Engineer: The target is an ArsR family transcriptional regulator from Prevotellaceae: MEDKDFNRIKVVLVEHKGLDDKKCEALLLDSLKDHGSLTKPEIVRLLWDVLPDQLDDKQKEYKINNLLRKLRKEGKISNTTIAGNKSTWALVNG

The starting design is a 63-residue minibinder: SRAESERRLKERLKPVVREQLEKRFGGDKARARDYFRGKLIEIGDQSPRLKPILKRAIDEVLQ

Computed backbone of the complex, before any changes:
């Protein structure tokens, strides 16, 4: 039992398959709730290390941008663009 | 006992957590914290019982 639990956790810690899209969304929304708002670079930092290791940099940027676009289209987040990569994102009504 | 078993598991996990901190992030606790938050989400989905045990191990390594 204890060895089985250790091995399960060890696999998760060592093999980085990354979070699926729903879990990435949940992580972002929770962080926006905690911080009020996040800049684009802060969102990139938050999500970069939880995305799968097999994605290259362009693929990771694409996934993050798609996630932001999806949540904005769903009305869950909004942004105020100050300058280029300095857009600020926050929960809608929250 | 359950509590003793959980403490032993936590202590076994700390070296693994520490190894990932050093190998992946060179000791950068801020970046490692985000990475480990993702791992807690994965473990919580698979085995909710194990999430708090792993969290304690991570917290102690990153304290």
């Amino acid at each position: 039992m204890e060895d089985k639990d250790f091995n399960r956790i060890k696999v998760v810690l060592v093999e980085h398959k990354g979070l699926d899209d729903k879990k990435c969304e949940a992580l972002l929304l929770d962080s926006l709730k905690d911080h009020g708002s996040l800049t684009k670079p802060e969102i990139v930092r938050l999500l970069w290390d939880v995305l799968p290791d097999q994605l290259d940099d362009k693929q990771k940027e694409y996934k993050i941008n798609n996630l932001l676009r999806k949540l904005r289209k769903e009305g869950k987040i909004s942004n105020t663009t100050i300058a280029g990569n300095k857009s600020t994102w926050a929960l809608v009504n929250g | 006992s359950r509590a003793e078993s959980e403490r032993r598991l936590k202590e076994r996990l700390k070296p693994v957590v520490r190894e990932q901190l050093e190998k992946r992030f060179g000791g950068d606790k801020a970046r490692a914290r985000d990475y480990f938050r993702g791992k807690l989400i994965e473990i919580g989905d698979q085995s909710p019982r194990l999430k708090p045990i792993l969290k304690r191990a991570i917290d102690e390594v990153l304290q």

How does it sit?

Analyst: Every structure and effect here is computed from a prediction of how the chains fit together, not measured. The binder has three helices. Its Leu9, Leu13, Val16, Phe36, Ile43, Leu50 and Leu54 cover a hydrophobic strip formed by target Phe6, Ile9, Val12 and Leu13. Around that strip, binder Arg8, Arg12, Arg24, Arg31 and Arg49 form salt bridges with target Glu2, Asp3, Asp53, Asp49 and Asp5, respectively. The second helix also reaches target Lys23, Leu27 and Leu46.

Engineer: The first step is K55R, in the third helix, where Lys55 has no stable contact with the target. What happens?

Analyst: Predicted affinity is about the same. Arginine finds no lasting partner either, and the starting design remains the running best.

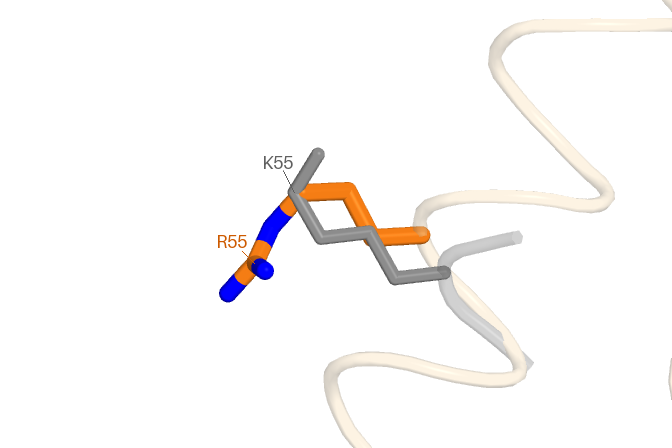
K55R, with the old side chain gray and the new one orange; target residues, blue in close-ups, are too distant to appear here. Only one of the repeated predictions is pictured each time, with dashes for its possible hydrogen bonds; the text counts only contacts that most of the models share.

Engineer: What about R12W+R24H+A30G? In the first helix, Arg12 pairs with target Asp3 and touches Phe6, while Arg24 bonds to target Asp53 and the Val14 backbone. Ala30, in the second, has no steady contact.

Analyst: The combination performs about equally in silico and is not kept. Trp12 lies against target Glu2 and Phe6, His24 hydrogen-bonds to target His16, and Gly30 stays unengaged. New contacts may offset the lost salt bridges, but the individual effects cannot be separated.

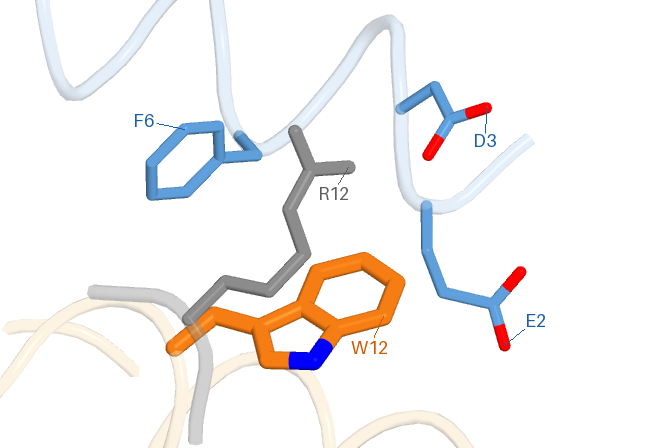
R12W with target Glu2, Asp3 and Phe6.

Engineer: Binder Ile41, in the second helix, rests against target Lys23 and Leu27. How does I41E fare?

Analyst: Predicted affinity decreases, so isoleucine stays. The variant has no reliable modelled placement. Glutamate probably suits the nonpolar surface of Leu27 poorly, even with a lysine nearby.

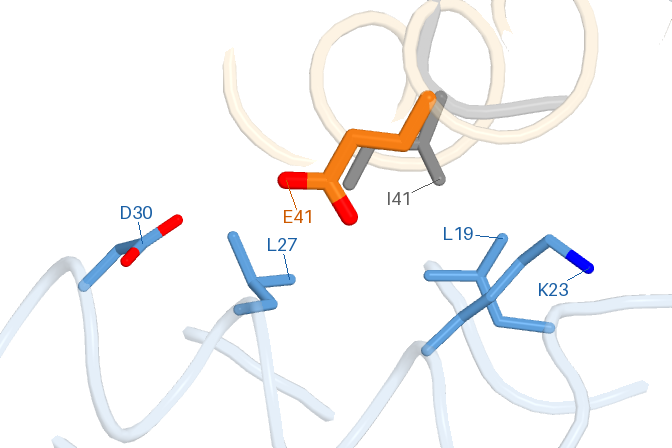
I41E laid onto the earlier pose, with target Leu19, Lys23, Leu27 and Asp30.

Engineer: Its neighbour Glu42 touches target Val12 and Leu19. What does E42V do?

Analyst: It outperforms the starting design in silico and becomes the running best. Val42 meets target Val12 and Lys23. Elsewhere, binder Ile41 reaches target Ala26 and binder Arg24 bonds to target His16, while binder Tyr35 loses its contacts with target Leu13 and His16. A compact nonpolar group plausibly fits beside Val12 better than a carboxylate, which is costly to remove from water.

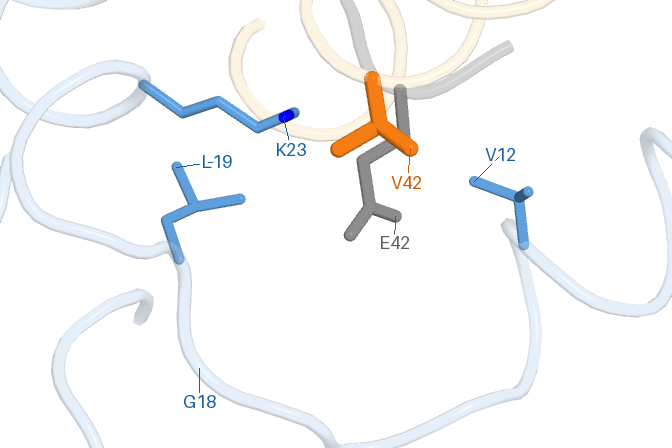
E42V with target Val12, Gly18, Leu19 and Lys23.

Engineer: Tyr35, also in the second helix, now leans on target Val50. What about Y35R?

Analyst: Predicted affinity decreases sharply, and the mutation is dropped. No dependable arrangement emerges, so the reason is an inference: a flexible, charged side chain may be unable to replace the ring's broad packing surface.

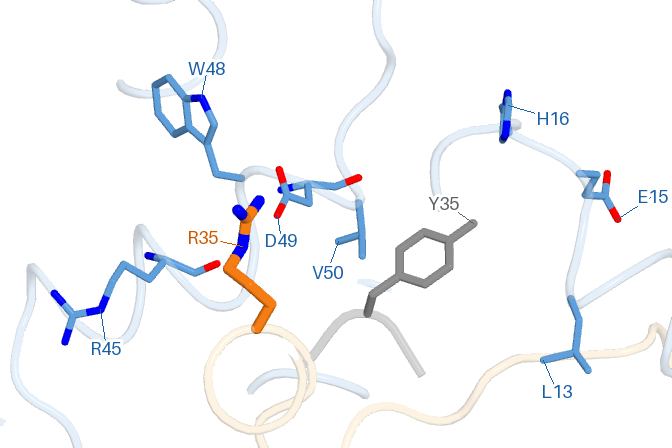
Y35R laid onto the earlier pose, with target residues including His16, Arg45, Asp49 and Val50.

Engineer: Beside it, binder Asp34 touches target Leu46. How does D34V do?

Analyst: It underperforms the running best in silico by a wide margin and is discarded. The prediction cannot place it with confidence. Valine might seem a natural partner for leucine, but this site may need a polar group, or may tolerate branching near the helix backbone poorly.

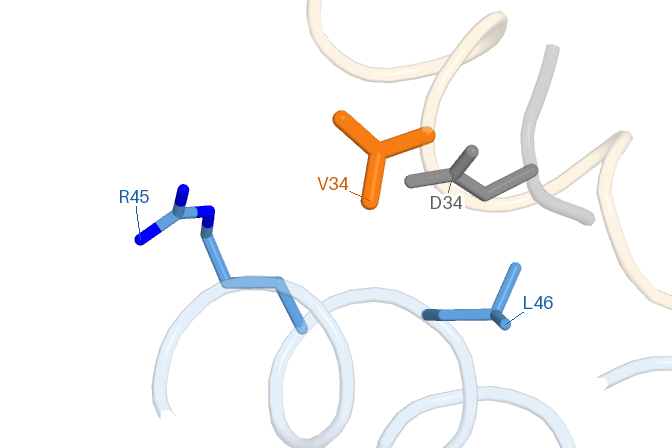
D34V laid onto the earlier pose, with target Arg45 and Leu46.

Engineer: Further along that helix, Ile43 covers target Ile9 and Val12. And I43V?

Analyst: Predicted affinity holds level, and the running best keeps isoleucine. Valine reaches the same target residues, suggesting that the extra carbon contributes little.

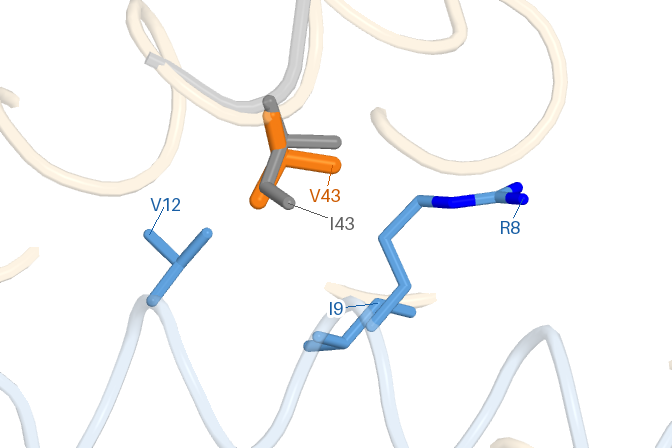
I43V with target Arg8, Ile9 and Val12.

Engineer: In the first helix, Leu9 sits against target Asp5 and Phe6. What follows from L9W?

Analyst: A decrease in predicted affinity, so leucine stays. Trp9 touches target Met1, Glu2 and Phe6 and hydrogen-bonds to the Met1 backbone, but binder Val16 loses target Phe6. The bulky ring may disturb the central packing in exchange for less useful contacts at the chain's end.

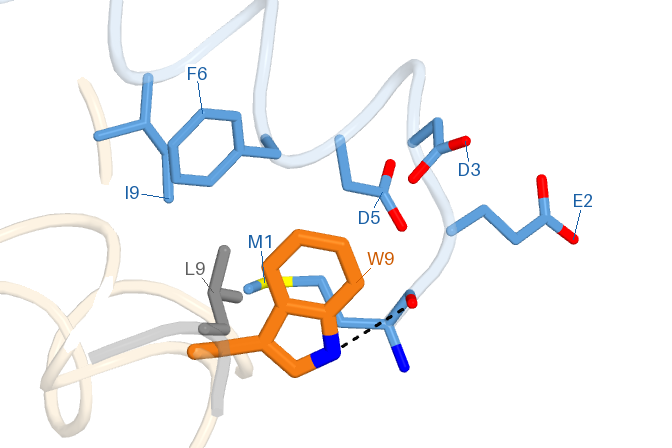
L9W with target Met1, Glu2, Asp3, Asp5, Phe6 and Ile9.

Engineer: The next step returns to binder Asp34, against target Leu46. What does D34N do?

Analyst: Predicted affinity increases, and D34N joins E42V in the running best. Asn34 keeps the Leu46 contact and hydrogen-bonds to the backbone of target Arg45. Binder Arg24 and Phe25 also regain target Asp53 and Asp49, respectively. Asparagine's amide can donate a hydrogen bond, unlike the side chains of aspartate or valine, which may explain the preference.

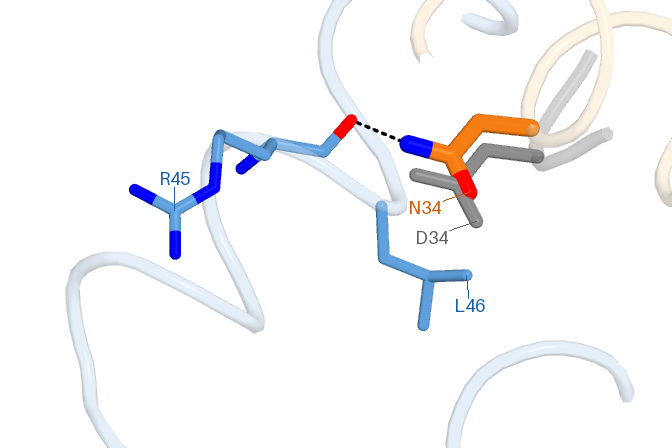
D34N with target Arg45 and Leu46.

Engineer: How does K55R fare in this background, with binder Lys55 still lacking a steady partner?

Analyst: There is no appreciable change in predicted affinity, so lysine remains. Arg55 likewise makes no lasting contact.

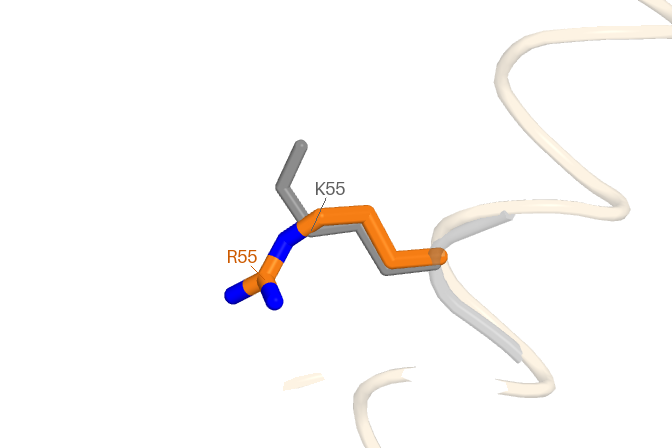
K55R, with no target residue near enough to draw.

Engineer: Arg31, early in the second helix, forms a salt bridge with target Asp49. What about R31H?

Analyst: It underperforms in silico and is set aside. His31 still touches Asp49 and hydrogen-bonds to it, but a shorter, mostly neutral side chain probably cannot match arginine's attraction to the carboxylate.

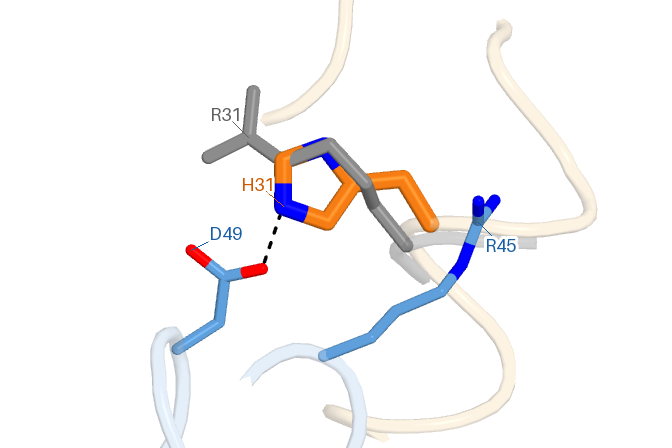
R31H with target Arg45 and Asp49.

Engineer: In the third helix, Arg49 pairs with target Asp5. What happens with R49E?

Analyst: There is a large decrease in predicted affinity, and arginine stays. The variant has no trustworthy docked structure. Reversing the charge likely turns attraction to Asp5 into repulsion along an already acidic stretch.

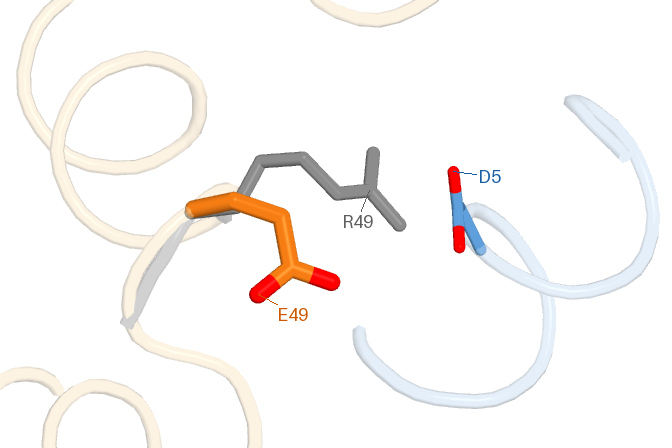
R49E laid onto the earlier pose, with target Asp5.

Engineer: Next is S5L+F25L+G44A. In the first helix, Ser5 grazes target Glu2 and Phe25 rests on target Asp49. Gly44, in the second, has no stable target contact.

Analyst: Together they outperform the running best in silico, and all are carried forward. Leu5 and Leu25 only brush Glu2 and Asp49, and Ala44 has no steady partner. Elsewhere, binder Val17 gains target Leu13, and binder Ile41 picks up target Ala26. Leucine and alanine favor helices more than serine and glycine do, so a firmer scaffold is plausible, but no single mutation can take the credit.

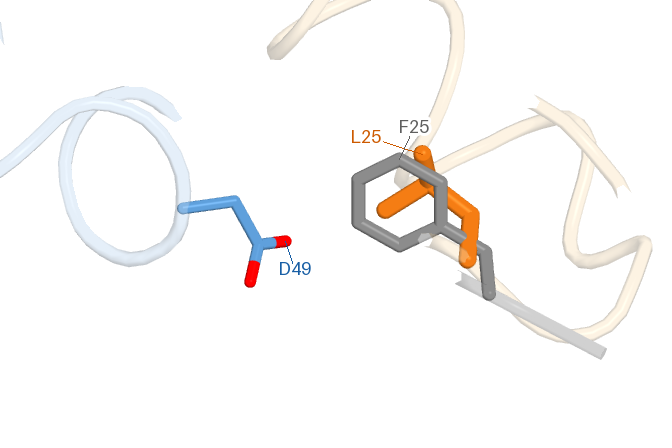
F25L with target Asp49.

Engineer: Leu50, in the third helix, lies over target Asp5 and Ile9. What does L50A do?

Analyst: Predicted affinity decreases, so leucine is retained. Ala50 reaches only Ile9. Binder Arg49 loses its salt bridge to target Asp5, and binder Ser47 its hydrogen bond to target Arg8, although binder Arg24 gains one to target His16. Leucine's bulk may help position the polar contacts around it.

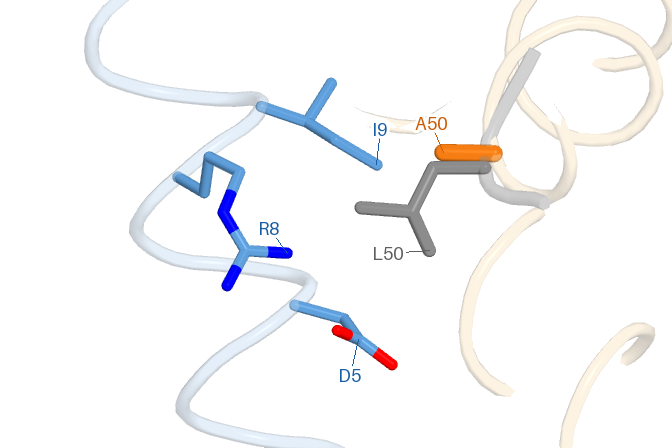
L50A with target Asp5, Arg8 and Ile9.

Engineer: Arg2, at the start of the first helix, makes no persistent target contact. How about R2E?

Analyst: Predicted affinity increases, making this the running best. The new glutamate has no steady partner either, so contacts do not explain the result. One possibility is that negative charge stabilizes the helix's amino end.

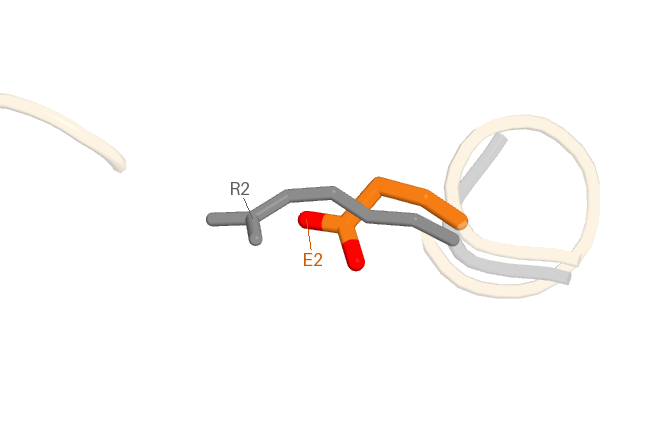
R2E, with no target residue near enough to draw.

Engineer: And L9W+R24N+R49K? Binder Leu9 touches target Asp5 and Phe6, while binder Arg24 and Arg49 pair with target Asp53 and Asp5.

Analyst: The set underperforms in silico and is not adopted. Trp9 spreads over target Met1, Asp5, Phe6 and Ile9, and binder Val16 again loses Phe6. Neither Asn24 nor Lys49 holds a steady contact. L9W is unfavorable alone in an earlier background, but the missing salt bridges may contribute too.

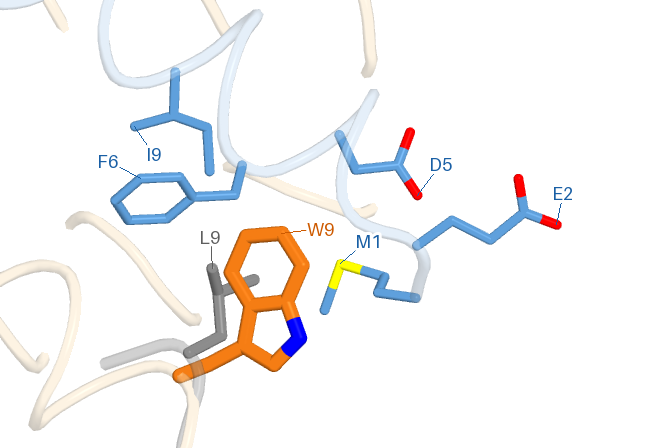
L9W with target Met1, Glu2, Asp5, Phe6 and Ile9.

Engineer: Gln20, in the first helix, lies against target Leu13 and Val14. What comes of Q20L?

Analyst: Predicted affinity decreases steeply, so glutamine stays. Leu20 keeps target Leu13 but loses Val14. Binder Val16 also loses target Leu13, although binder Tyr35 gains a bond to that residue's backbone. Glutamine's longer reach and polar tip may fit here in a way that greater hydrophobicity cannot replace.

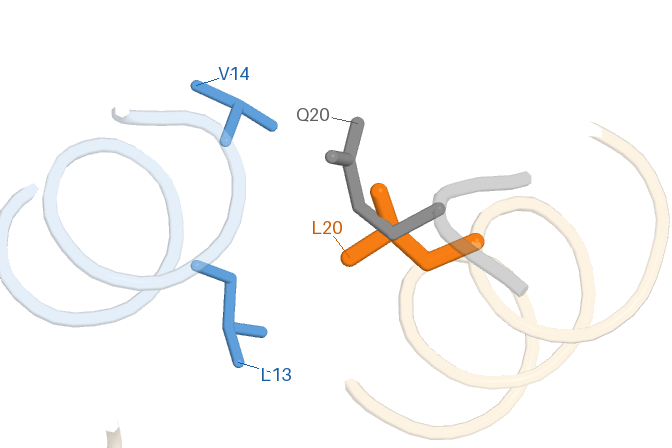
Q20L with target Leu13 and Val14.

Engineer: Which design is best overall?

Analyst: The one carrying R2E+S5L+F25L+D34N+E42V+G44A, which far outperforms the start in silico and has a confidently predicted interface: SEAELERRLKERLKPVVREQLEKRLGGDKARARNYFRGKLIVIADQSPRLKPILKRAIDEVLQ

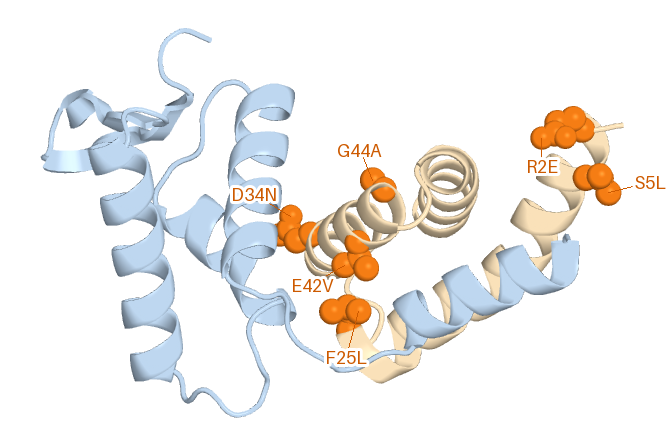
The final complex, with the target pale blue, the binder pale orange and the side chains that differ from the start as orange spheres.

Engineer: What does this target want from a binder?

Analyst: The predictions favor nonpolar cover for target Phe6, Ile9, Val12 and Leu13, supplied by binder Leu9, Leu13, Val16, Val17, Phe36, Val42, Ile43, Leu50 and Leu54. Size matters: binder position 43 tolerates valine, but leucine is preferred to tryptophan at 9 and to alanine at 50. Binder Ile41 extends the packing to target Leu27.

Around that core, they favor arginine facing the target's acids, most clearly binder Arg31 at target Asp49 and binder Arg49 at target Asp5. Binder Arg12, Arg24 and Arg37 also form modelled salt bridges, as does binder Asp45 with target Lys23. Amides suit binder positions 20 and 34, and tyrosine suits 35. Away from the main contacts, R2E and the combined S5L+F25L+G44A are favored.

The predictions argue against glutamate at binder positions 41, 42 or 49, histidine at 31 and arginine at 35. They also warn against assuming that a hydrophobic neighbour calls for a hydrophobic residue: valine increases predicted affinity at 42, while valine at 34 and leucine at 20 greatly decrease it.